The target is an ATP synthase F1 complex delta/epsilon subunit N-terminal domain-containing protein from the Parcubacteria group.

Target sequence: MLCKILSPKGIEFEGEAKSFNVKTRVGEITILDHHHPLMTILERGSGIIETASGEHREIPIQSGFLEVSPANKLTVLVQ

Starting nanobody binder, numbered sequentially: QVQLVESGGGLVQAGGSLRLSCAASGRGFTIVAMAWFRRAPGKEREFVAAIDWSNGRTYYTDSVKGRFTISRDHAKNTVSLQMNSLRPEDTAVYYCAASSDRVSTGELTVSWGQGTRVTVSA

Predicted structure:
């Protein structure tokens, strides 16, 4: 899936990702390829990206917003 | 299921302002967030702004920061988008969206409005 993660500092991640794991208001979720459309508020914690190469990256999150589009694109705004 | 009714679209000159409104109604659901998206002619739908329904924290796409303001009215279950300093590239159909959970199960769903057209002329 195409993934773009933005913070007030700029782009934290942009590229193909295998998964994104994050804490939301309704619980911890993992977004994989072909996840159905979704939008929700992110809770304090860590966002974990598994990149296309299999590397894991951690993004610290105080608060945020997540949207999964019908086009298999993940957009994340973090603070 | 949450039902959304948008209003406030229209034709405006560049540099002008419009205020969009979206009223949410339904039963058995709690709103988590509301948002505005837009689709310009020949383009994919893009995120514009969102508001956390519980605490009012806001999120904006870069191209509208400082020009657009999203706000909420808890009493009316209404989200608004104040659009100032409008540009021709803001021309689009604007869609209201709501993320809500079912009170009995906590199931999260997304509902969409039919859209309201905004045209910004040079």
């Amino acid at each position: 899936m195409l993934c773009k993660i933005l913070s007030p500092k700029g782009i934290e991640f942009e590229g193909e990702a295998k998964s994104f794991n994050v804490k939301t208001r309704v619980g911890e979720i993992t977004i994989l390829d072909h996840h159905h459309p979704l939008m929700t508020i992110l809770e304090r914690g860590s966002g974990i990206i598994e990149t296309a190469s299999g590397e894991h990256r951690e993004i610290p999150i105080q608060s945020g917003f997540l949207e999964v589009s019908p086009a298999n694109k993940l957009t994340v705004l973090v603070q | 299921q949450v039902q959304l009714v948008e209003s406030g679209g229209g034709l405006v000159q560049a540099g002008g302002s419009l205020r969009l409104s979206c009223a949410a109604s339904g039963r058995g659901f709690t709103i988590v967030a509301m948002a505005w998206f837009r689709r310009a002619p020949g383009k994919e739908r893009e995120f514009v702004a969102a508001i956390d329904w519980s605490n009012g924290r806001t999120y904006y796409t870069d191209s509208v920061k400082g020009r657009f303001t999203i706000s909420r009215d808890h009493a009316k279950n209404t989200v608004s988008l104040q659009m100032n300093s409008l540009r021709p590239e803001d021309t689009a159909v604007y869609y209201c969206a709501a993320s809500s959970d079912r009170v009995s199960t906590g199931e999260l769903t997304v509902s969409w409005g039919q859209g309201t057209r905004v045209t910004v002329s040079a």

Every structure and binding outcome here comes from computation rather than measurement.

## Variant 1: S99F

The binder's S99, in CDR3, lies against the target's M39 and hydrogen-bonds to its backbone. Say we engineer S99F into the binder: gain, loss, or no real change in binding?

A large predicted loss. The variant has no reliably modelled binding position. Phenylalanine cannot make the hydrogen bond, and its ring is probably too bulky for this spot.

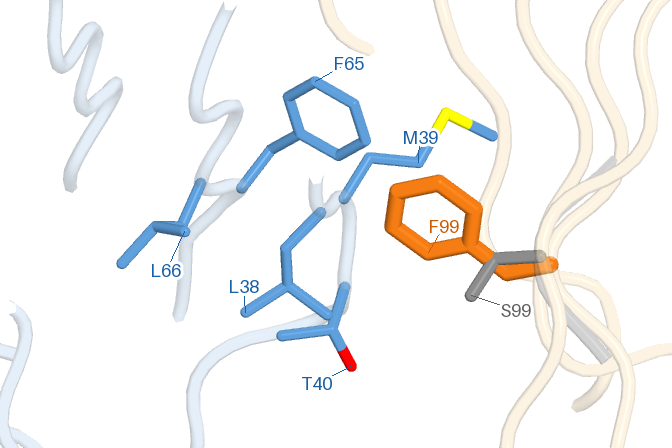
S99F overlaid on the parent's pose near target M39, T40 and F65, with the old side chain gray, the new one orange and target residues blue. In every panel, a dashed line is a polar contact in that particular model; a bond that most other predictions lack is treated as absent in the text.

## Variant 2: A97Y

The binder's A97, also in CDR3, touches target M39. Might the A97Y variant be expected to bind more poorly?

Yes, far poorer binding is expected, and no convincing complex emerges. A likely explanation is that the space beside M39 fits a methyl group but cannot hold an aromatic ring.

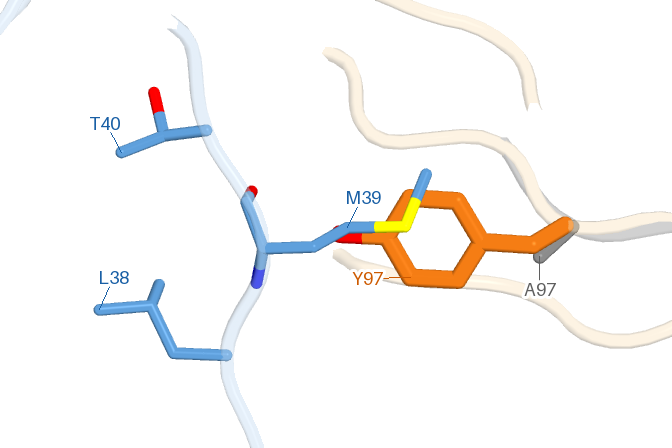
A97Y overlaid on the parent's pose, with target L38, M39 and T40.

## Variant 3: L108M

In the binder's CDR3, L108 rests against target V26 and L38. Briefly: what does L108M do to binding?

Little or nothing, by prediction. Methionine still meets V26 and touches target T40 in place of L38, suggesting that this patch accepts either hydrophobic side chain. The starting design remains the parent sequence.

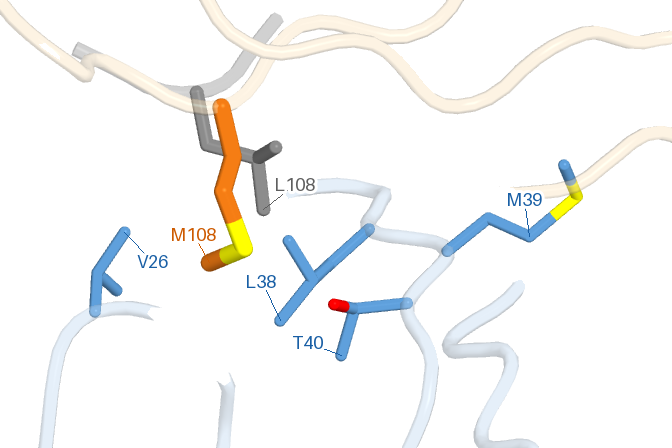
L108M beside target V26, L38, M39 and T40.

## Variant 4: R57H and S99K

The binder's R57, in CDR2, hydrogen-bonds to target Q79, while S99 bonds to the backbone of target M39. Suppose we introduce R57H and S99K: does binding rise, fall or hold?

It is predicted to fall steeply, and the binder cannot be placed with confidence. A long, charged lysine may fit badly against M39, though the histidine could share the blame.

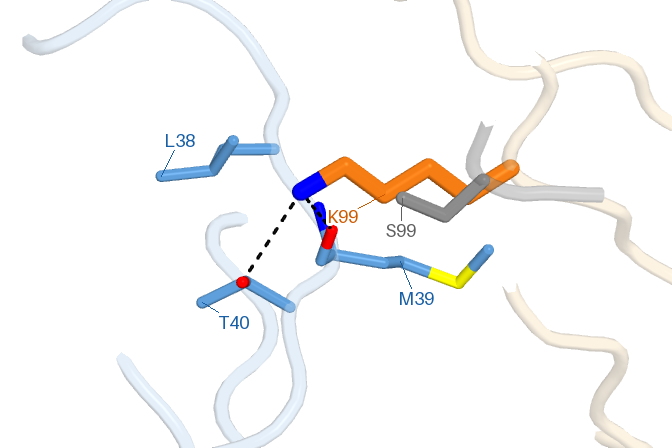
S99K with target L38, M39 and T40.

## Variant 5: V110T

The binder's V110, in CDR3, makes nonpolar contact with target L38 and M39. Should we expect V110T to weaken binding?

No, binding is predicted to improve. T110 hydrogen-bonds to the M39 backbone, and elsewhere binder Y59 gains a hydrogen bond to target S63. Threonine has nearly the shape of valine, so it probably satisfies a backbone polar group without needing more room. V110T joins the parent sequence.

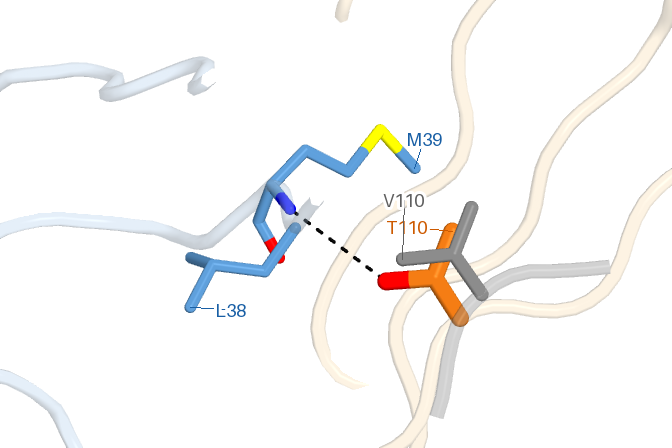
V110T beside target L38 and M39.

## Variant 6: A98L and T110R

In the binder's CDR3, A98 only grazes target M39, and T110 bonds to that residue's backbone. In short, how do A98L and T110R affect binding?

Predicted binding stays about level. L98 remains at the margin, while R110 gives up the backbone bond, lies along target P37, L38 and M39, and forms a salt bridge with target E67. These gains may offset the lost bond. Neither mutation is kept.

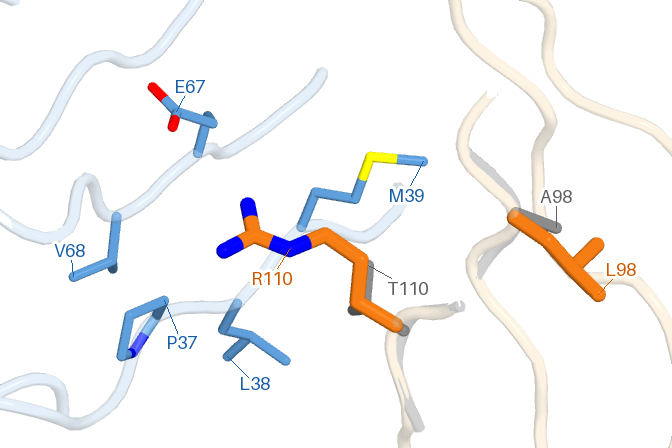
T110R and A98L with target P37, L38, M39 and E67.

## Variant 7: A97F and S99N

Binder residues A97 and S99 both touch target M39, with S99 also bonding to its backbone. Say we make A97F and S99N together: gain, loss, or no real change?

A large loss is predicted, with no dependable model of the complex. Both side chains grow, so crowding around M39 is plausible. The result echoes A97Y, but does not reveal whether asparagine alone would be tolerated.

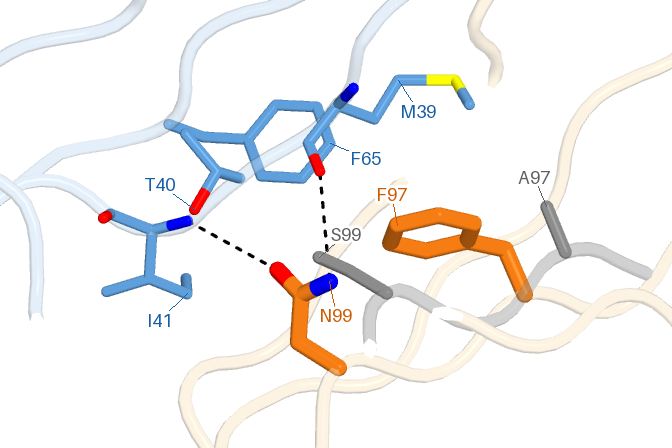
S99N and A97F near target M39, T40, I41 and F65.

## Variant 8: Y59F and S99E

The binder's Y59, in CDR2, lies against target G64, F65, L77 and Q79 and hydrogen-bonds to S63 and the G64 backbone. Binder S99 bonds to the target's M39 backbone. Might Y59F with S99E bind more poorly?

Yes, poorer binding is expected. F59 keeps most of the ring's contacts but loses the hydrogen bonds. E99 trades the M39 bond for bonds to target T40 and the I41 backbone, while binder L108 loses touch with T40. The missing hydroxyl, the larger glutamate or both could be responsible.

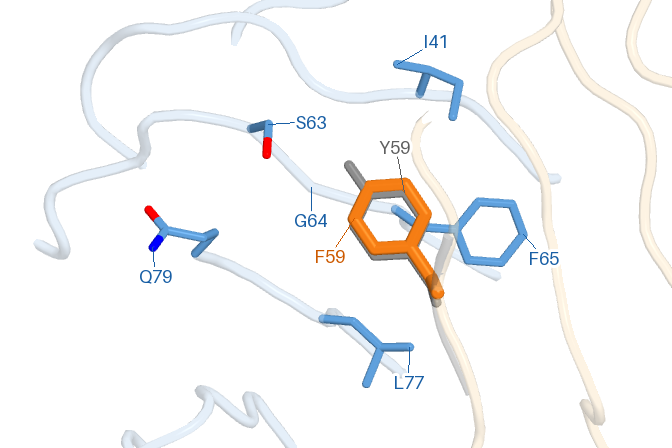
Y59F among target S63, G64, F65, L77 and Q79.

## Variant 9: D52T and D101S

The binder's D52, in CDR2, forms a salt bridge with target R25 and touches I41, while D101 in its CDR3 contacts target V26. Briefly: D52T plus D101S, and binding?

The pair severely impairs predicted binding and leaves the binder's placement uncertain. Neutral threonine cannot replace the charge pairing with R25, which is a plausible cause, although D101S may contribute.

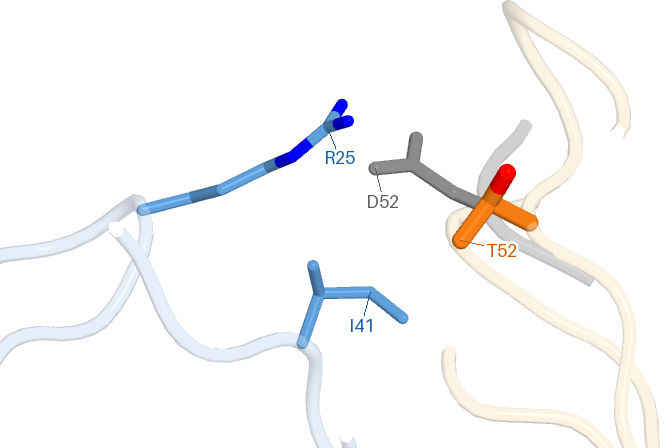
D52T beside target R25 and I41.

## Variant 10: D52E

Suppose we make only D52E, lengthening the binder's acidic side chain that meets target R25 and I41. Is binding stronger, weaker or unchanged?

Much weaker, by prediction. E52 still touches I41, but the salt bridge is gone. Binder Y59 also loses its bond to target S63, although binder T110 gains contact with target M39. Negative charge alone seems insufficient: the extra methylene probably carries the carboxylate out of position for R25.

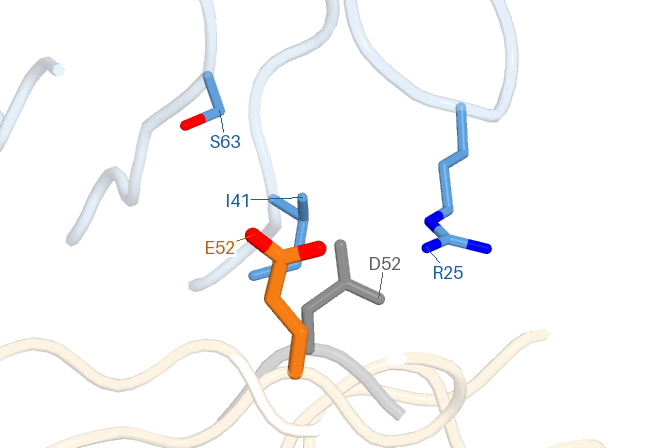
D52E with target R25, I41 and S63.

## Variant 11: D52I and Y59N

Binder D52 pairs with target R25, and binder Y59 covers the target strand around G64 and F65. Would D52I with Y59N be expected to bind less well?

Yes, far less well, and the prediction gives no trustworthy bound arrangement. Isoleucine has no charge to offer R25, and asparagine lacks tyrosine's reach and broad ring, so both patches may suffer.

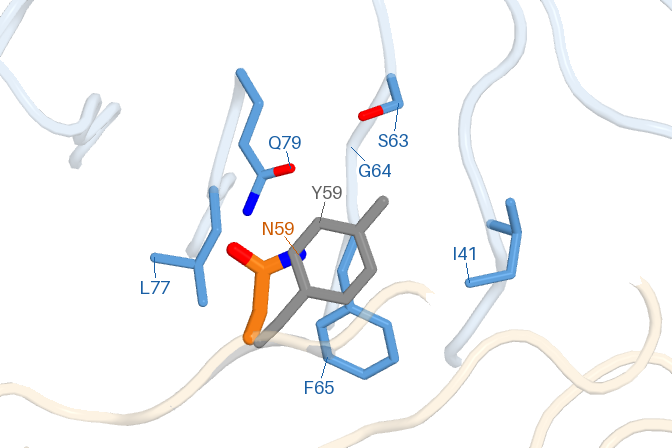
Y59N overlaid on the parent's pose, with target S63, G64, F65, L77 and Q79.

## Variant 12: D52I and S54Q

In the binder's CDR2, S54 now only brushes target R25, the salt-bridge partner of D52. Put simply, what do D52I and S54Q do to binding?

They are predicted to weaken it greatly. The modelled complex is too uncertain to show new contacts, but a neutral glutamine nearby apparently cannot make up for removing the aspartate.

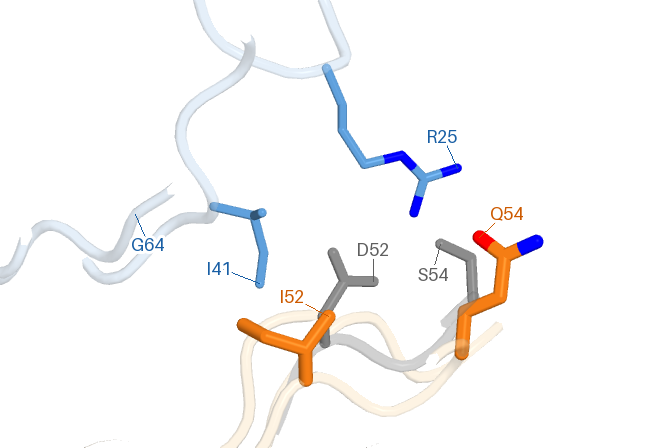
D52I and S54Q near target R25, I41 and G64.

## Variant 13: V32Q and D52V

The binder's V32, in CDR1, sits against target R25 and I41, the same residues that D52 engages. Say we engineer in V32Q and D52V: gain, loss, or no real change?

A heavy predicted loss, with no well-defined binding position. Valine at 52 rules out the salt bridge, and glutamine at 32 may disturb a nonpolar contact. Their effects cannot be separated here.

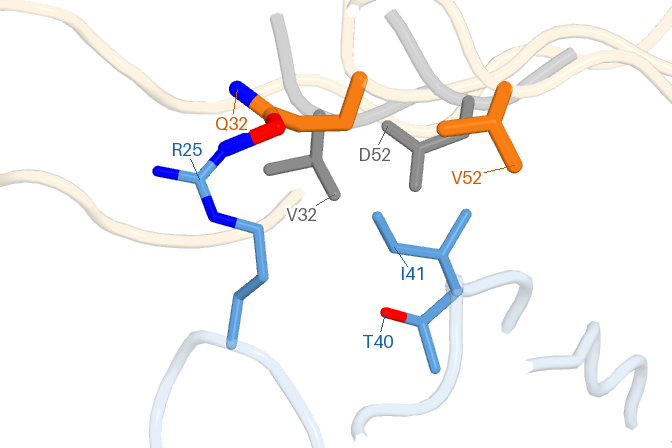
V32Q and D52V with target R25, T40 and I41.

## Variant 14: R57I and S100L

In the parent sequence, binder R57 now touches and hydrogen-bonds to target S63, while S100 in CDR3 has no lasting target contact. Might R57I with S100L bind more poorly?

No, it is expected to bind better. I57 only skims target S63 and Q79, and L100 makes no consistent contact, though binder S99 gains a hydrogen bond to target T40. The mutated residues' own contacts do not explain the gain, which may reflect a shift in the loops. Both mutations enter the parent sequence.

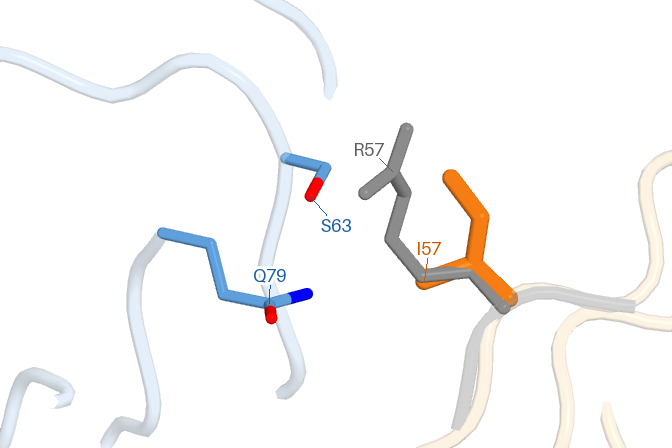
R57I beside target S63 and Q79.

## Variant 15: S54R and D101V

Binder S54 scarcely reaches target R25, and binder D101 lies against target V26. Briefly: how does binding respond to S54R and D101V?

It improves in the prediction. R54 forms a salt bridge with target E43 and rests against R25 despite their like charges, while V101 keeps the V26 contact. The new bridge may outweigh the repulsion, and valine may suit a nonpolar neighbor better than aspartate does. Neither effect is isolated, and both mutations are carried forward.

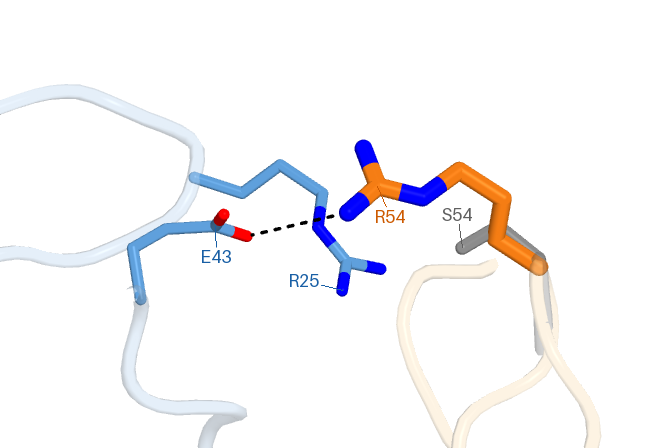
S54R with target R25 and E43.

## Variant 16: A97V and S99E

Binder A97 touches target M39, and binder S99 now hydrogen-bonds to both the M39 backbone and target T40. Suppose we add A97V and S99E: does binding rise, fall or hold?

It is predicted to fall. V97 still meets M39, and E99 bonds to T40 and the target's I41 backbone. However, binder L108 loses contact with target L38 and T40, and binder T110 loses its backbone bond. The larger side chains may push the neighboring part of CDR3 away.

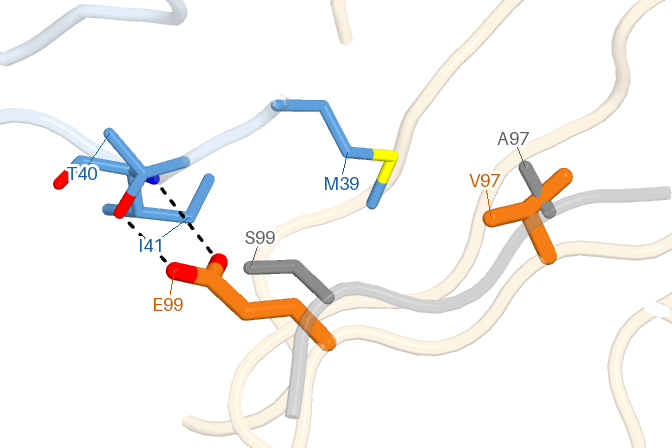
S99E and A97V near target M39, T40 and I41.

## Variant 17: T58N and S99G

The binder's T58, in CDR2, makes only glancing contact with target Q79, while S99 bonds to target M39 and T40. Should T58N with S99G be expected to weaken binding?

No, predicted binding is similar. N58 stays peripheral, and G99 loses the serine's hydrogen bonds. Binder L108 gains contact with target T24 and I29, perhaps compensating, while binder V32 leaves target I41. Small size therefore seems more important at 99 than the hydroxyl. The parent sequence is unchanged.

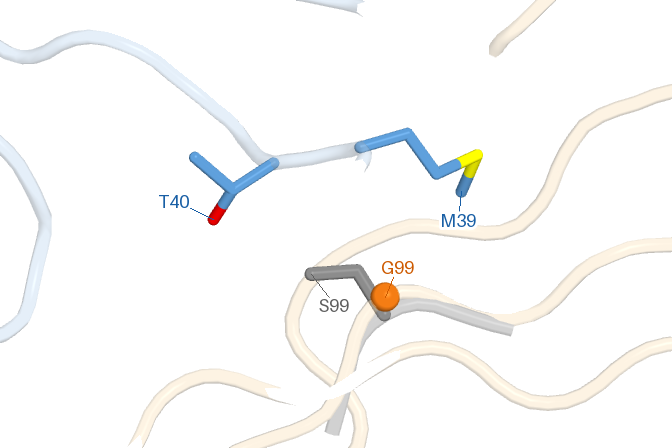
S99G beside target M39 and T40.

## Variant 18: D52Y

Binder D52 still pairs with target R25 and touches I41. In short, what does D52Y do to binding?

It sharply impairs predicted binding. Y52 keeps the I41 contact and hydrogen-bonds to target E43, but the salt bridge to R25 disappears and binder R54 no longer rests against that arginine. The aspartate may both anchor R25 and make a second positive charge tolerable nearby.

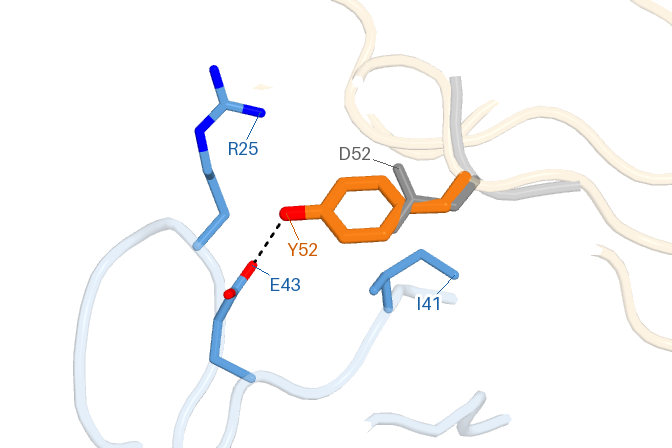
D52Y with target R25, I41 and E43.

## What the target wants

The best design overall is variant 15, which carries S54R, R57I, S100L, D101V and V110T. It is predicted to bind far better than the starting nanobody, with a confidently modelled interface.

Final sequence: QVQLVESGGGLVQAGGSLRLSCAASGRGFTIVAMAWFRRAPGKEREFVAAIDWRNGITYYTDSVKGRFTISRDHAKNTVSLQMNSLRPEDTAVYYCAASLVRVSTGELTTSWGQGTRVTVSA

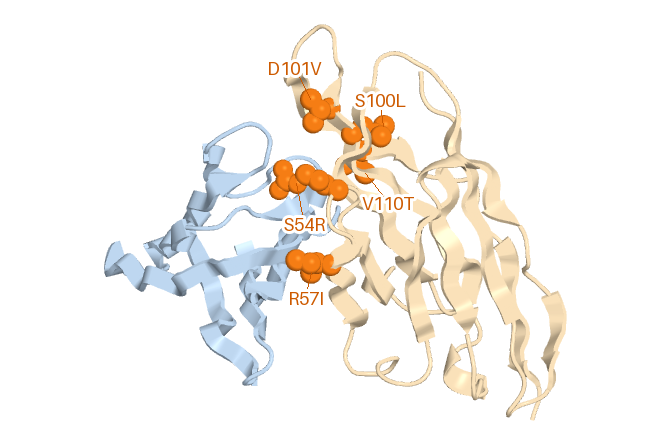
The final complex, with the target pale blue, the binder pale orange and side chains that differ from the start as orange spheres.

Around the target's M39, the predictions favor small binder residues: alanine at 97 and serine at 99, where glycine also appears tolerable. Threonine at 110 is preferred to valine, probably for its backbone hydrogen bond, and either leucine or methionine serves at 108.

At the target's R25, they favor aspartate specifically at binder position 52. Arginine at 54, reaching target E43, is favored together with valine at 101 against target V26. Isoleucine at 57 and leucine at 100 are likewise supported only as a pair.

On the target's G64, F65 and L77, tyrosine at binder position 59 supplies both a ring and hydrogen bonding and looks worth keeping, though it is never changed alone. The binder's A33, A35, F37, F47 and A50 add nonpolar contacts, and its E44 pairs with target K73, but none of these is tested.

The predictions argue most strongly against aromatic rings at 97 or 99 and against replacing D52, even with glutamate. Long charged side chains at 99 also look unfavorable, although they appear only alongside other mutations.